Minibinder replacements against a MerR-type helix-turn-helix domain

A histidine on one helix marked the centre of this site, with a tyrosine a turn away and arginines spread to either side. The target was an HTH merR-type domain-containing protein from Actinomycetes, and the binder was a 71-residue miniprotein. The structures were all computed, and every effect on binding described here is a prediction, not a measurement.

Target sequence: MTSAIAPGSEPDDARLREALRLASIPRSDNLGPADGPGTAGWDIATTADRLGVSAHTLRYYERIGLVRVDRDALGHRHYDTAAVRRLVFLTRMRTSGMPIRDLRRYIELVEAGRDTVPERLALLTEHREGLRARIDELRLALAATEYKIAGYTRELEGQAVPDNINTPNTNISSTDKEIPS

Starting binder: MKKFKLIVNVGNETFELYIEADDGDDDDNIAEFEFDGDTYYVVFDSPPSDDNFQVMSEDDAEPVTVEVYEL

Computed backbone of the complex, before any changes:
């Protein structure tokens, strides 16, 4: 019964709530206790590892003004919760396809104060439309993949010999067309 | 702080750049130059070497090679 039903038609509510919590950056309380740097902060190596980016990327983001990074008493980079939250946002926007030039513009607008909210909204609205389009493309790709999987599954099951000696009464009477790959 | 000369090749152009760096992760160790209307950033590990860098730009970066000479 369940295997014959179309693949999940929408994201799990829990996944959506988590995404929305993380999208409410920068807030220090949105990272889970196990996911945040705590009171000591993270060094650059830890931050790179936890965020899944290179230390080169972190220094680049700092160099071009996307994030402010403090230094400890020894001069080492120290990533506090606010910096990490900013970096989570930046990483997610980059992974979702926002160009660096748009991220720089967005951060500039944020730093310039509340008068820029309409421009921020326009920028994010355009990105949202692009993101929606890619989600739709992925949904279509998933559907095509599921269709091919179902076809090959039926083919393999049709090739299986029944447990008994009885001759299968399934005849291949027509050729099914396969969707081109 | 040590001084380094970088010979950076991208496309048909060669750039001679200079940075000061040391062997800690406390420095930026980043050189920058303009190519094809975009700013390129060459971000090194410490100490800078021919093969421990990544290149970033606002658009897709062209391939870059670097020769590193300690001065």
């Amino acid at each position: 019964m369940t295997s014959a039903i179309a693949p999940g038609s929408e994201p799990d509510d829990a996944r959506l709530r988590e995404a929305l919590r993380l999208a409410s950056i920068p807030r220090s309380d949105n990272l889970g206790p196990a996911d945040g740097p705590g009171t000591a902060g993270w060094d650059i190596a830890t931050t790179a590892d936890r965020l899944g980016v290179s230390a080169h990327t972190l220094r680049y983001y700092e160099r071009i003004g996307l994030v402010r990074v403090d230094r400890d008493a020894l001069g080492h980079r120290h990533y506090d919760t606010a910096a990490v939250r900013r970096l989570v946002f930046l990483t997610r926007m980059r992974t979702s396809g926002m160009p660096i030039r748009d991220l720089r513009r967005y951060i500039e607008l944020v730093e310039a104060g509340r008068d820029t909210v309409p421009e921020r909204l326009a920028l994010l609205t355009e990105h949202r439309e692009g993101l929606r389009a890619r989600i739709d493309e992925l949904r279509l790709a998933l559907a095509a993949t599921e269709y091919k999987i179902a076809g090959y599954t039926r083919e393999l099951e049709g090739q299986a010999v029944p447990d008994n000696i009885n001759t299968p009464n399934t005849n291949i009477s027509s050729t099914d067309k396969e969707i081109p790959s | 702080m040590k001084k380094f000369k970088l010979i950076v090749n991208v496309g048909n152009e060669t750039f001679e750049l200079y940075i000061e760096a040391d062997d800690g992760d406390d420095d930026d160790n980043i050189a920058e130059f303009e190519f094809d209307g975009d700013t390129y950033y060459v971000v090194f590990d410490s100490p800078p070497s021919d093969d421990n860098f990544q290149v970033m730009s606002e658009d897709d970066a062209e391939p870059v090679t670097v020769e590193v000479y300690e001065l």

The binder began with its strands against target His56, Tyr60 and Arg63. An acidic binder loop, Asp25 to Asp28, faced target Arg59, Arg71 and Arg77, while binder Glu58 and Asp59 met target Arg104 and Arg101. Each mutant was compared with the parent, meaning the best design up to that point.

The first mutant was D25Q+N29Q+V43P+F44N. In the binder loop, Asp25 had touched target Ile44 and Arg77, and Asn29 had grazed Arg59. On the fourth strand, Val43 had packed on target His56 and Arg59, and the Phe44 backbone had hydrogen-bonded to Arg59. The predicted call was much reduced binding, and the parent stayed. No reliable pose emerged. Proline may have disrupted the strand, though it was not tested alone.

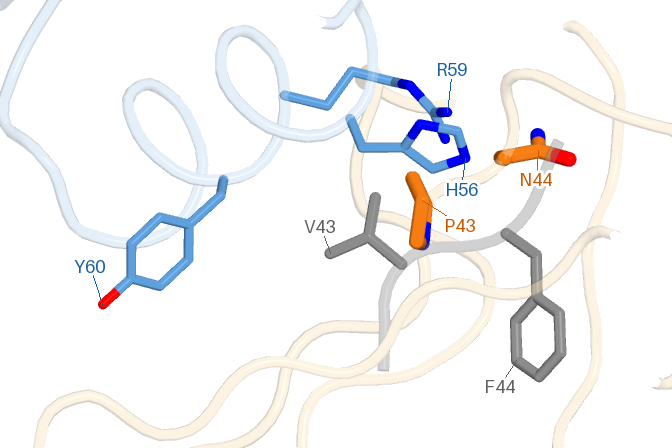
V43P+F44N laid onto the parent's pose near target His56, Arg59 and Tyr60, with old side chains gray, new ones orange and target residues blue. In every panel, a dashed line is a polar contact in that particular model; the text follows the consensus of the predictions, so the two can differ.

D26E+Y41E changed binder Asp26, which had touched target Arg71, Gly75 and His76, and Tyr41, which had packed on target Tyr60, Arg63 and Ile64. With these applied, modelled binding was enhanced, and the mutant became the parent. Glu26 formed salt bridges with target Arg71 and Arg77 and backbone hydrogen bonds to Arg59 and Arg77. Glu41 kept the Tyr60 contact and paired with Arg63, while binder Asp27 replaced Asp28 as a salt-bridge partner of Arg77. Longer reach and added negative charge probably suited the arginines, but neither replacement was isolated.

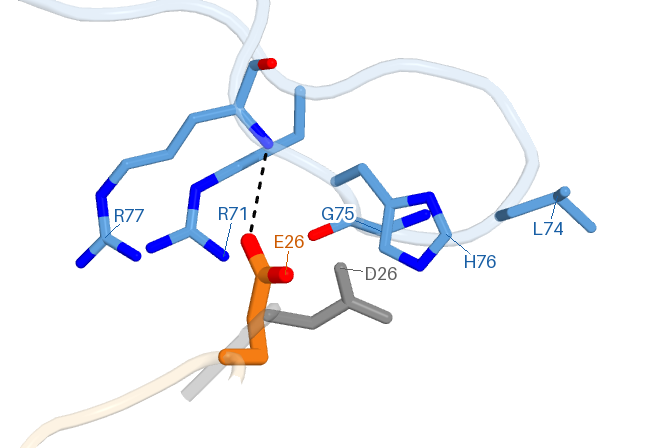
D26E beside target Arg71, Gly75, His76 and Arg77.

M56F replaced a methionine on the binder's fifth strand that had packed on target His56 and Tyr60. The binder was expected to bind more tightly, and Phe56 was carried forward. The ring kept those contacts and also reached target Thr57. A rigid aromatic side chain plausibly filled this patch better than flexible methionine.

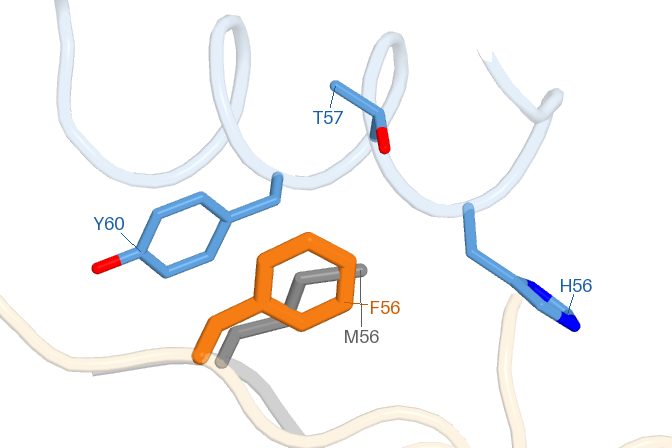
M56F against target His56, Thr57 and Tyr60.

In D38E+Q54M+F56D+D60E, binder Asp38 had paired with target Arg101, Gln54 had hydrogen-bonded to target Ser54 and packed on His56, and Phe56 had covered the patch just described. Asp60 had no steady contact. The prediction was a large loss of binding, with no dependable pose. Putting a short, charged side chain against the target's rings was one likely cost.

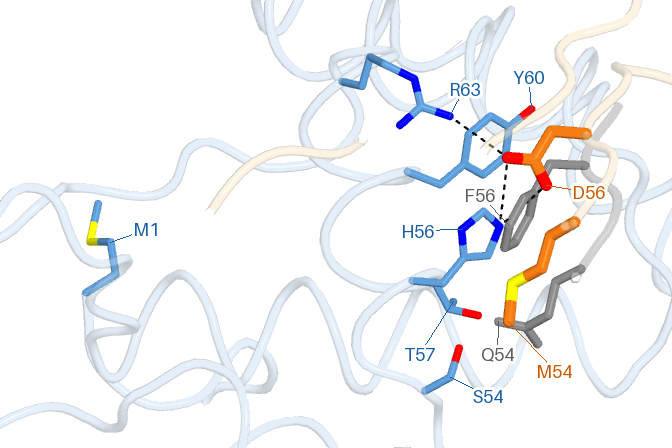
Q54M+F56D near target Ser54, His56, Thr57 and Tyr60.

V42I enlarged a residue on the binder's fourth strand that had no steady target contact. With it applied, predicted binding was reduced. Ile42 made no contact either, yet binder Glu26 lost its packing on target His76 and its backbone bond to Arg77, while gaining contact with Arg59. The effect was presumably indirect, through the binder's own packing.

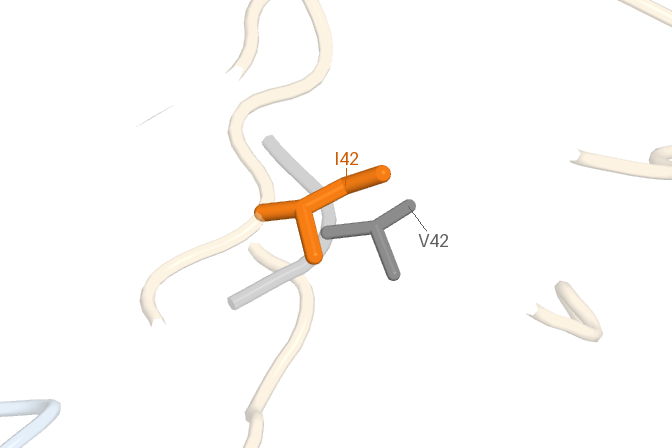
V42I, with no target residue close enough to be drawn.

V42I+F53Y added a replacement at binder Phe53, a fifth-strand residue also out of contact. This mutant was expected to bind less tightly than the parent. Neither new residue engaged the target, so the contacts did not explain the loss.

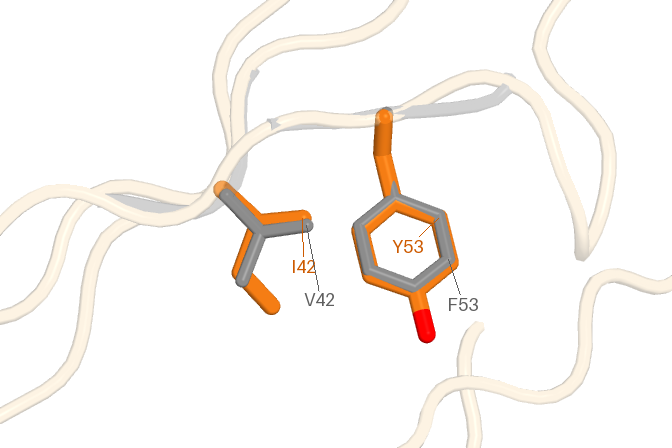
V42I+F53Y, with no target residue near enough to show.

D28N+I30L+F56Q+E58K spanned the interface. Binder Asp28 had engaged target His56, Arg59 and Arg63, Ile30 had packed on Arg63, and Phe56 had lain against His56, Thr57 and Tyr60. Glu58 had bonded backbone to backbone with target Ile100 and Arg101 and formed salt bridges with Arg101 and Arg104. The predicted call was far weaker binding, and the pose was unresolved. Lysine facing arginines probably added repulsion to the loss of an acid and an aromatic ring elsewhere.

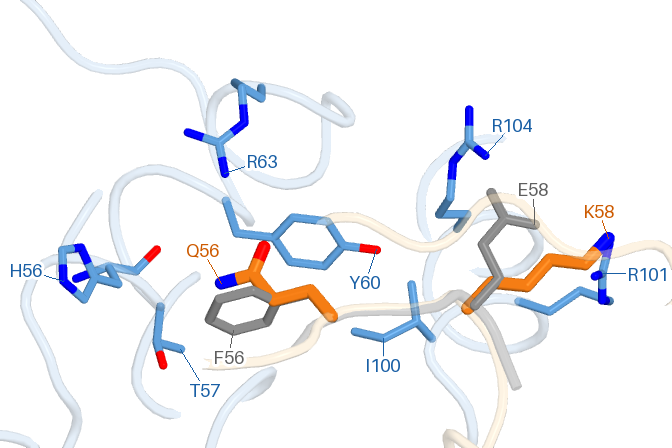
F56Q+E58K laid onto the parent's pose near target His56, Tyr60, Arg101 and Arg104.

E58D shortened that same binder glutamate beside target Ile100, Arg101 and Arg104 while keeping its charge. Modelled binding was reduced. Asp58 held the backbone bonds and the Arg104 salt bridge, but lost the Arg101 salt bridge and the packing on Ile100 and Arg104. Reach therefore seemed to matter as well as charge.

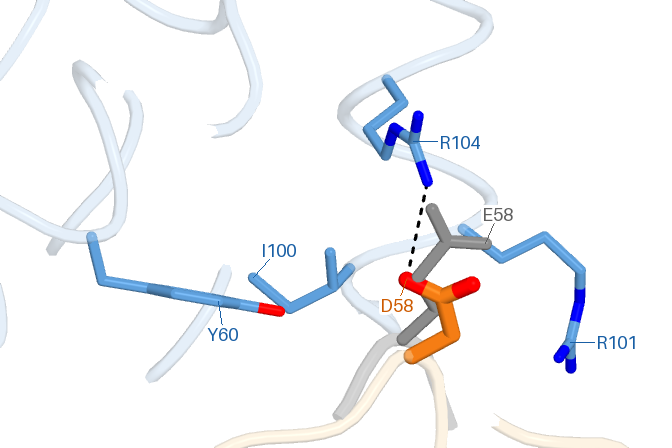
E58D beside target Ile100, Arg101 and Arg104.

F44Y added a hydroxyl to binder Phe44, which had only brushed target His56. The binder was expected to bind much less tightly. Tyr44 gained a backbone hydrogen bond to target Arg59, but binder Asp25 lost its own, and Glu26 lost its His76 packing and its backbone bond to Arg77. The hydroxyl may have shifted the acidic loop, although the contacts hardly accounted for so large a drop.

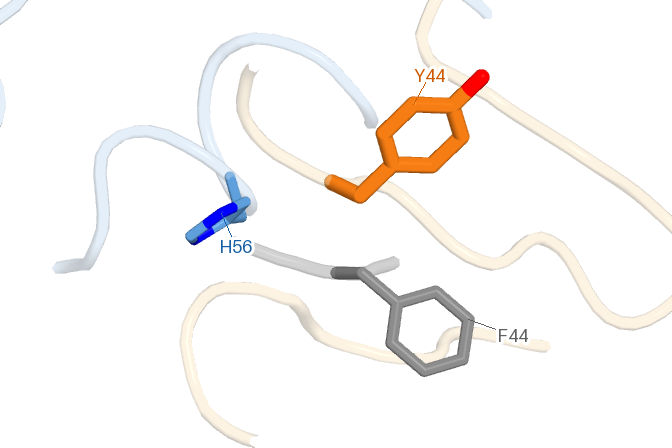
F44Y near target His56.

D27S+F56Y altered binder Asp27, which had paired with target Arg77, and Phe56, which had packed on His56, Thr57 and Tyr60. The prediction was sharply reduced binding. Tyr56 kept the packing and added hydrogen bonds to target Thr57, but Ser27 made no steady contact, and binder Glu26 lost its backbone bond to Arg59. Either the missing charge or the cost of burying a hydroxyl could have outweighed the new bonds.

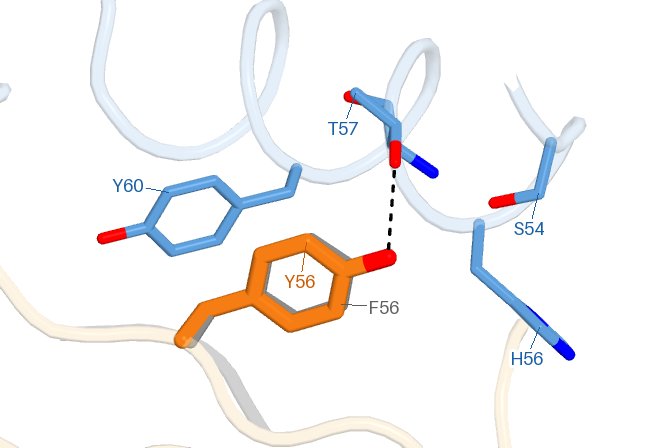
F56Y beside target Ser54, His56, Thr57 and Tyr60.

In E26K+D28S+Q54R+F56L, binder Glu26 had paired with target Arg71 and Arg77, and Asp28 with Arg59 and Arg63. Gln54 and Phe56 had both packed on target His56. With these replacements, computed binding fell steeply and no credible pose remained. Removing acids and adding bases probably worked against so positive a surface.

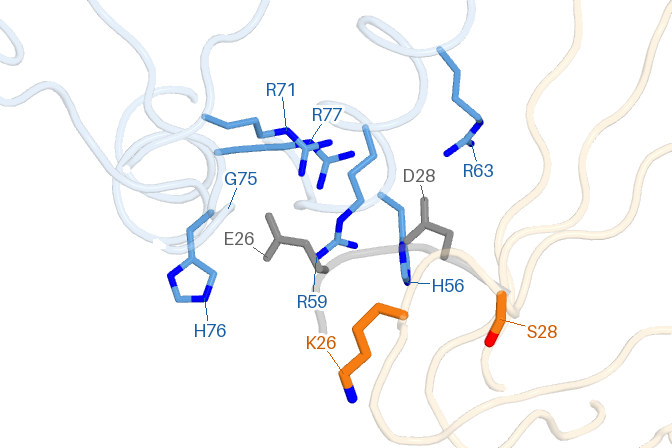
E26K+D28S laid onto the parent's pose near target Arg59, Arg63, Arg71 and Arg77.

D25Y+E26T changed binder Asp25, whose backbone had bonded to target Arg59, and Glu26, which had bridged Arg71 and Arg77. The mutant was expected to bind less tightly. Tyr25 packed on target His76 and Thr26 on Gly75, but the Glu26 salt bridges were gone, as was the one from binder Asp27 to Arg77. Neutral packing appeared to be a poor substitute for charge pairing here.

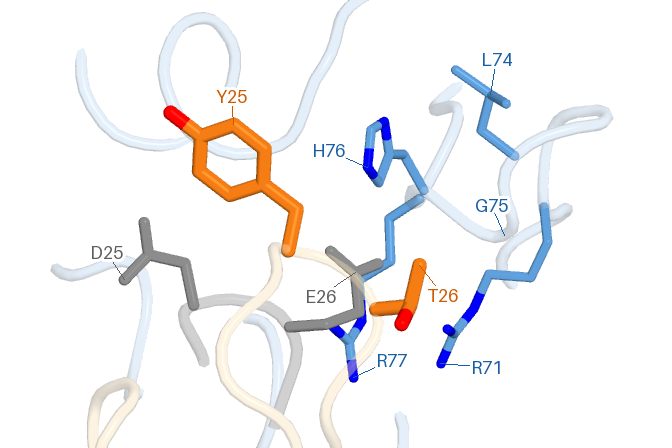
D25Y+E26T near target Arg71, Gly75, His76 and Arg77.

In N12D+E41L+V43A+F53Y, binder Glu41 had packed on target Tyr60 and paired with Arg63, and Val43 had packed on His56. Asn12 and Phe53 had no steady contact. The predicted call was enhanced binding, and this mutant became the parent. Leu41 packed on Tyr60 and Arg63, binder Glu32 took up a salt bridge with Arg63, and the Gly37 backbone bonded to target Arg101. Ala43 still touched His56, now joined in that packing by binder Asp28. Asp12 and Tyr53 stayed out of contact. Compact nonpolar side chains may have let the strand sit closer, but no single replacement could be credited.

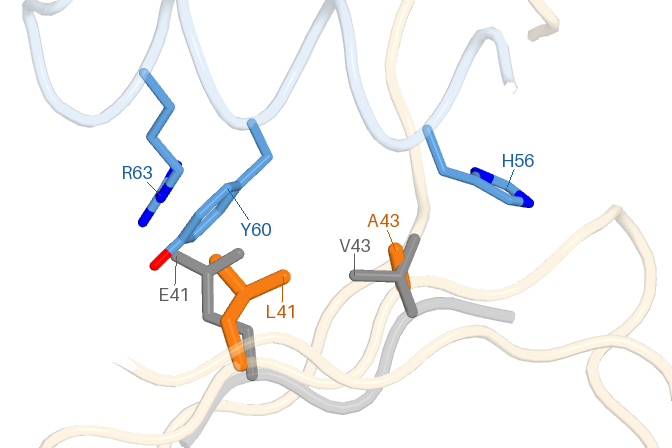
E41L+V43A against target His56, Tyr60 and Arg63.

E26Y+G37K+D45N+S57I replaced binder Glu26 at target Arg71 and Arg77, Gly37 at Arg101, Asp45, which had hydrogen-bonded to His56, and Ser57, which had skimmed Tyr60 and Ile100. Modelled binding was greatly reduced, without a trustworthy pose. Lost acids and a lysine near Arg101 were plausible causes.

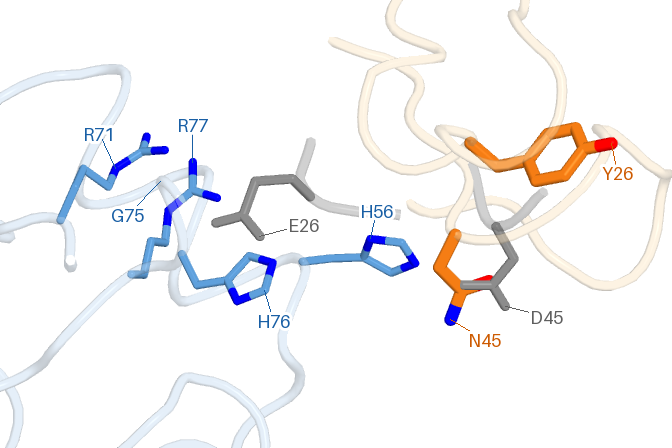
E26Y+D45N laid onto the parent's pose near target His56, Arg71 and Arg77.

N29G+L41Y+A43V+D45N restored the starting residues at binder Leu41, which had packed on target Tyr60 and Arg63, and Ala43, which had touched His56. Asp45 had bonded to His56, and Asn29 had no steady contact. The binder was expected to bind far less tightly. Tyr41 additionally reached target Ile64 and Val43 reached Arg59, but Asn45 only packed on His56. Binder Asp25 and Glu26 lost their backbone bonds to Arg59, and Glu26 its Arg71 salt bridge. Extra bulk on the strand, or a looser loop with glycine, may have displaced these contacts.

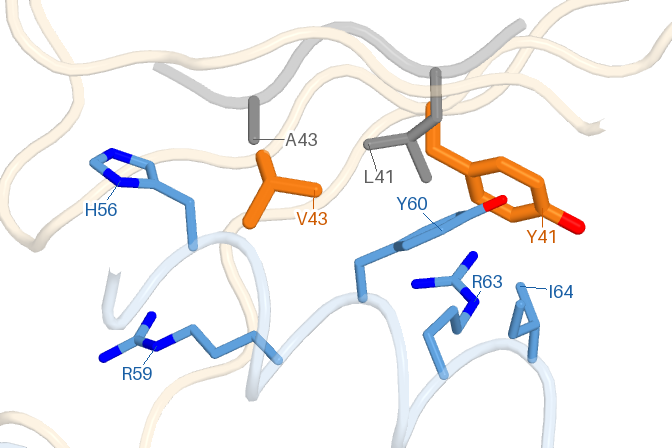
L41Y+A43V near target His56, Arg59, Tyr60, Arg63 and Ile64.

D28N neutralised binder Asp28, which had hydrogen-bonded to target His56, paired with Arg59 and packed on both. The prediction was reduced binding. Asn28 made no steady contact. Binder Glu26 and Asp27 paired with Arg59 instead, and Glu26 lost Arg71. Since the side chain barely changed in size, the charge probably held the loop in position.

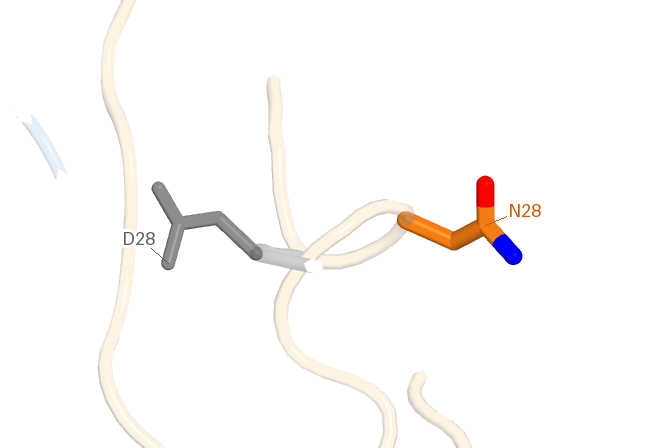
D28N with the parent laid onto the mutant's pose and no target residue close enough to be drawn.

In D27W+I30N+Q54S+D59Q, binder Asp27 had paired with target Arg77 and Asp59 with Arg101. Ile30 had packed on Arg63, and Gln54 had hydrogen-bonded to target Ser54 and Thr57. With these applied, predicted binding was much reduced. Trp27 found no steady partner, and Gln59 merely packed on Arg101. Binder Asn30 and Ser54 bonded to target Arg63 and His56 respectively, which apparently did not make up for the lost salt bridges.

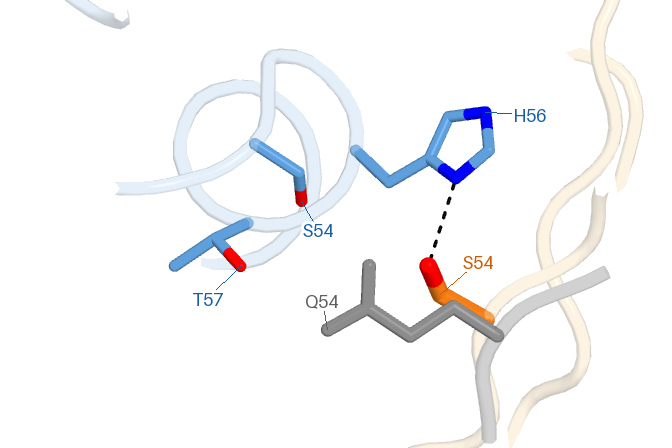
Q54S beside target Ser54, His56 and Thr57.

The best design overall carried N12D+D26E+Y41L+V43A+F53Y+M56F. It had a confidently modelled interface and was predicted to bind far better than the starting binder.

Final binder: MKKFKLIVNVGDETFELYIEADDGDEDDNIAEFEFDGDTYLVAFDSPPSDDNYQVFSEDDAEPVTVEVYEL

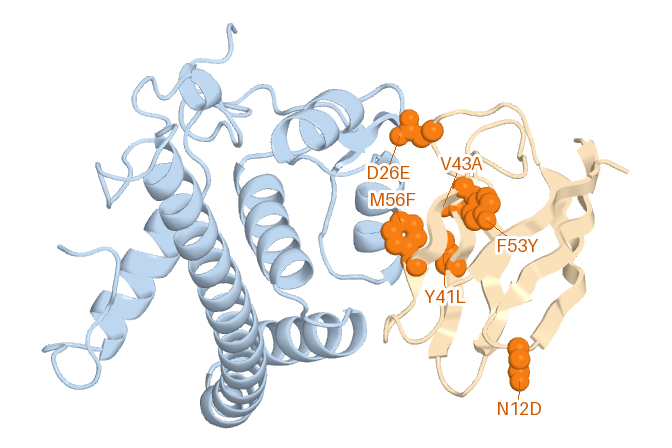
The whole final complex, with the target pale blue, the binder pale orange and side chains that differ from the start as orange spheres.

The predictions favored a binder with a nonpolar centre and acidic flanks. At the centre, they favored Phe56 against target His56, Thr57 and Tyr60, with Gln54 and Asp45 hydrogen-bonding nearby. Leu41 on target Tyr60 and Arg63 and Ala43 on His56 were also preferred, though only as part of a group. On one flank, binder Glu26, Asp27 and Asp28 served target Arg71, Arg77 and Arg59, and Glu32 served Arg63. On the other, Glu58 and Asp59 served target Arg101 and Arg104, with Asp60 at Arg94. Single replacements most directly supported the aromatic ring at binder position 56, the charge at 28 and the glutamate's length at 58.

The predictions disfavored mutants that neutralised or reversed the acids facing these arginines, and those that placed polar residues at binder position 56, although the latter always came with other changes. They also disfavored enlarging binder Val42 or Phe44, where small changes at residues with little or no target contact came with a rearranged acidic loop.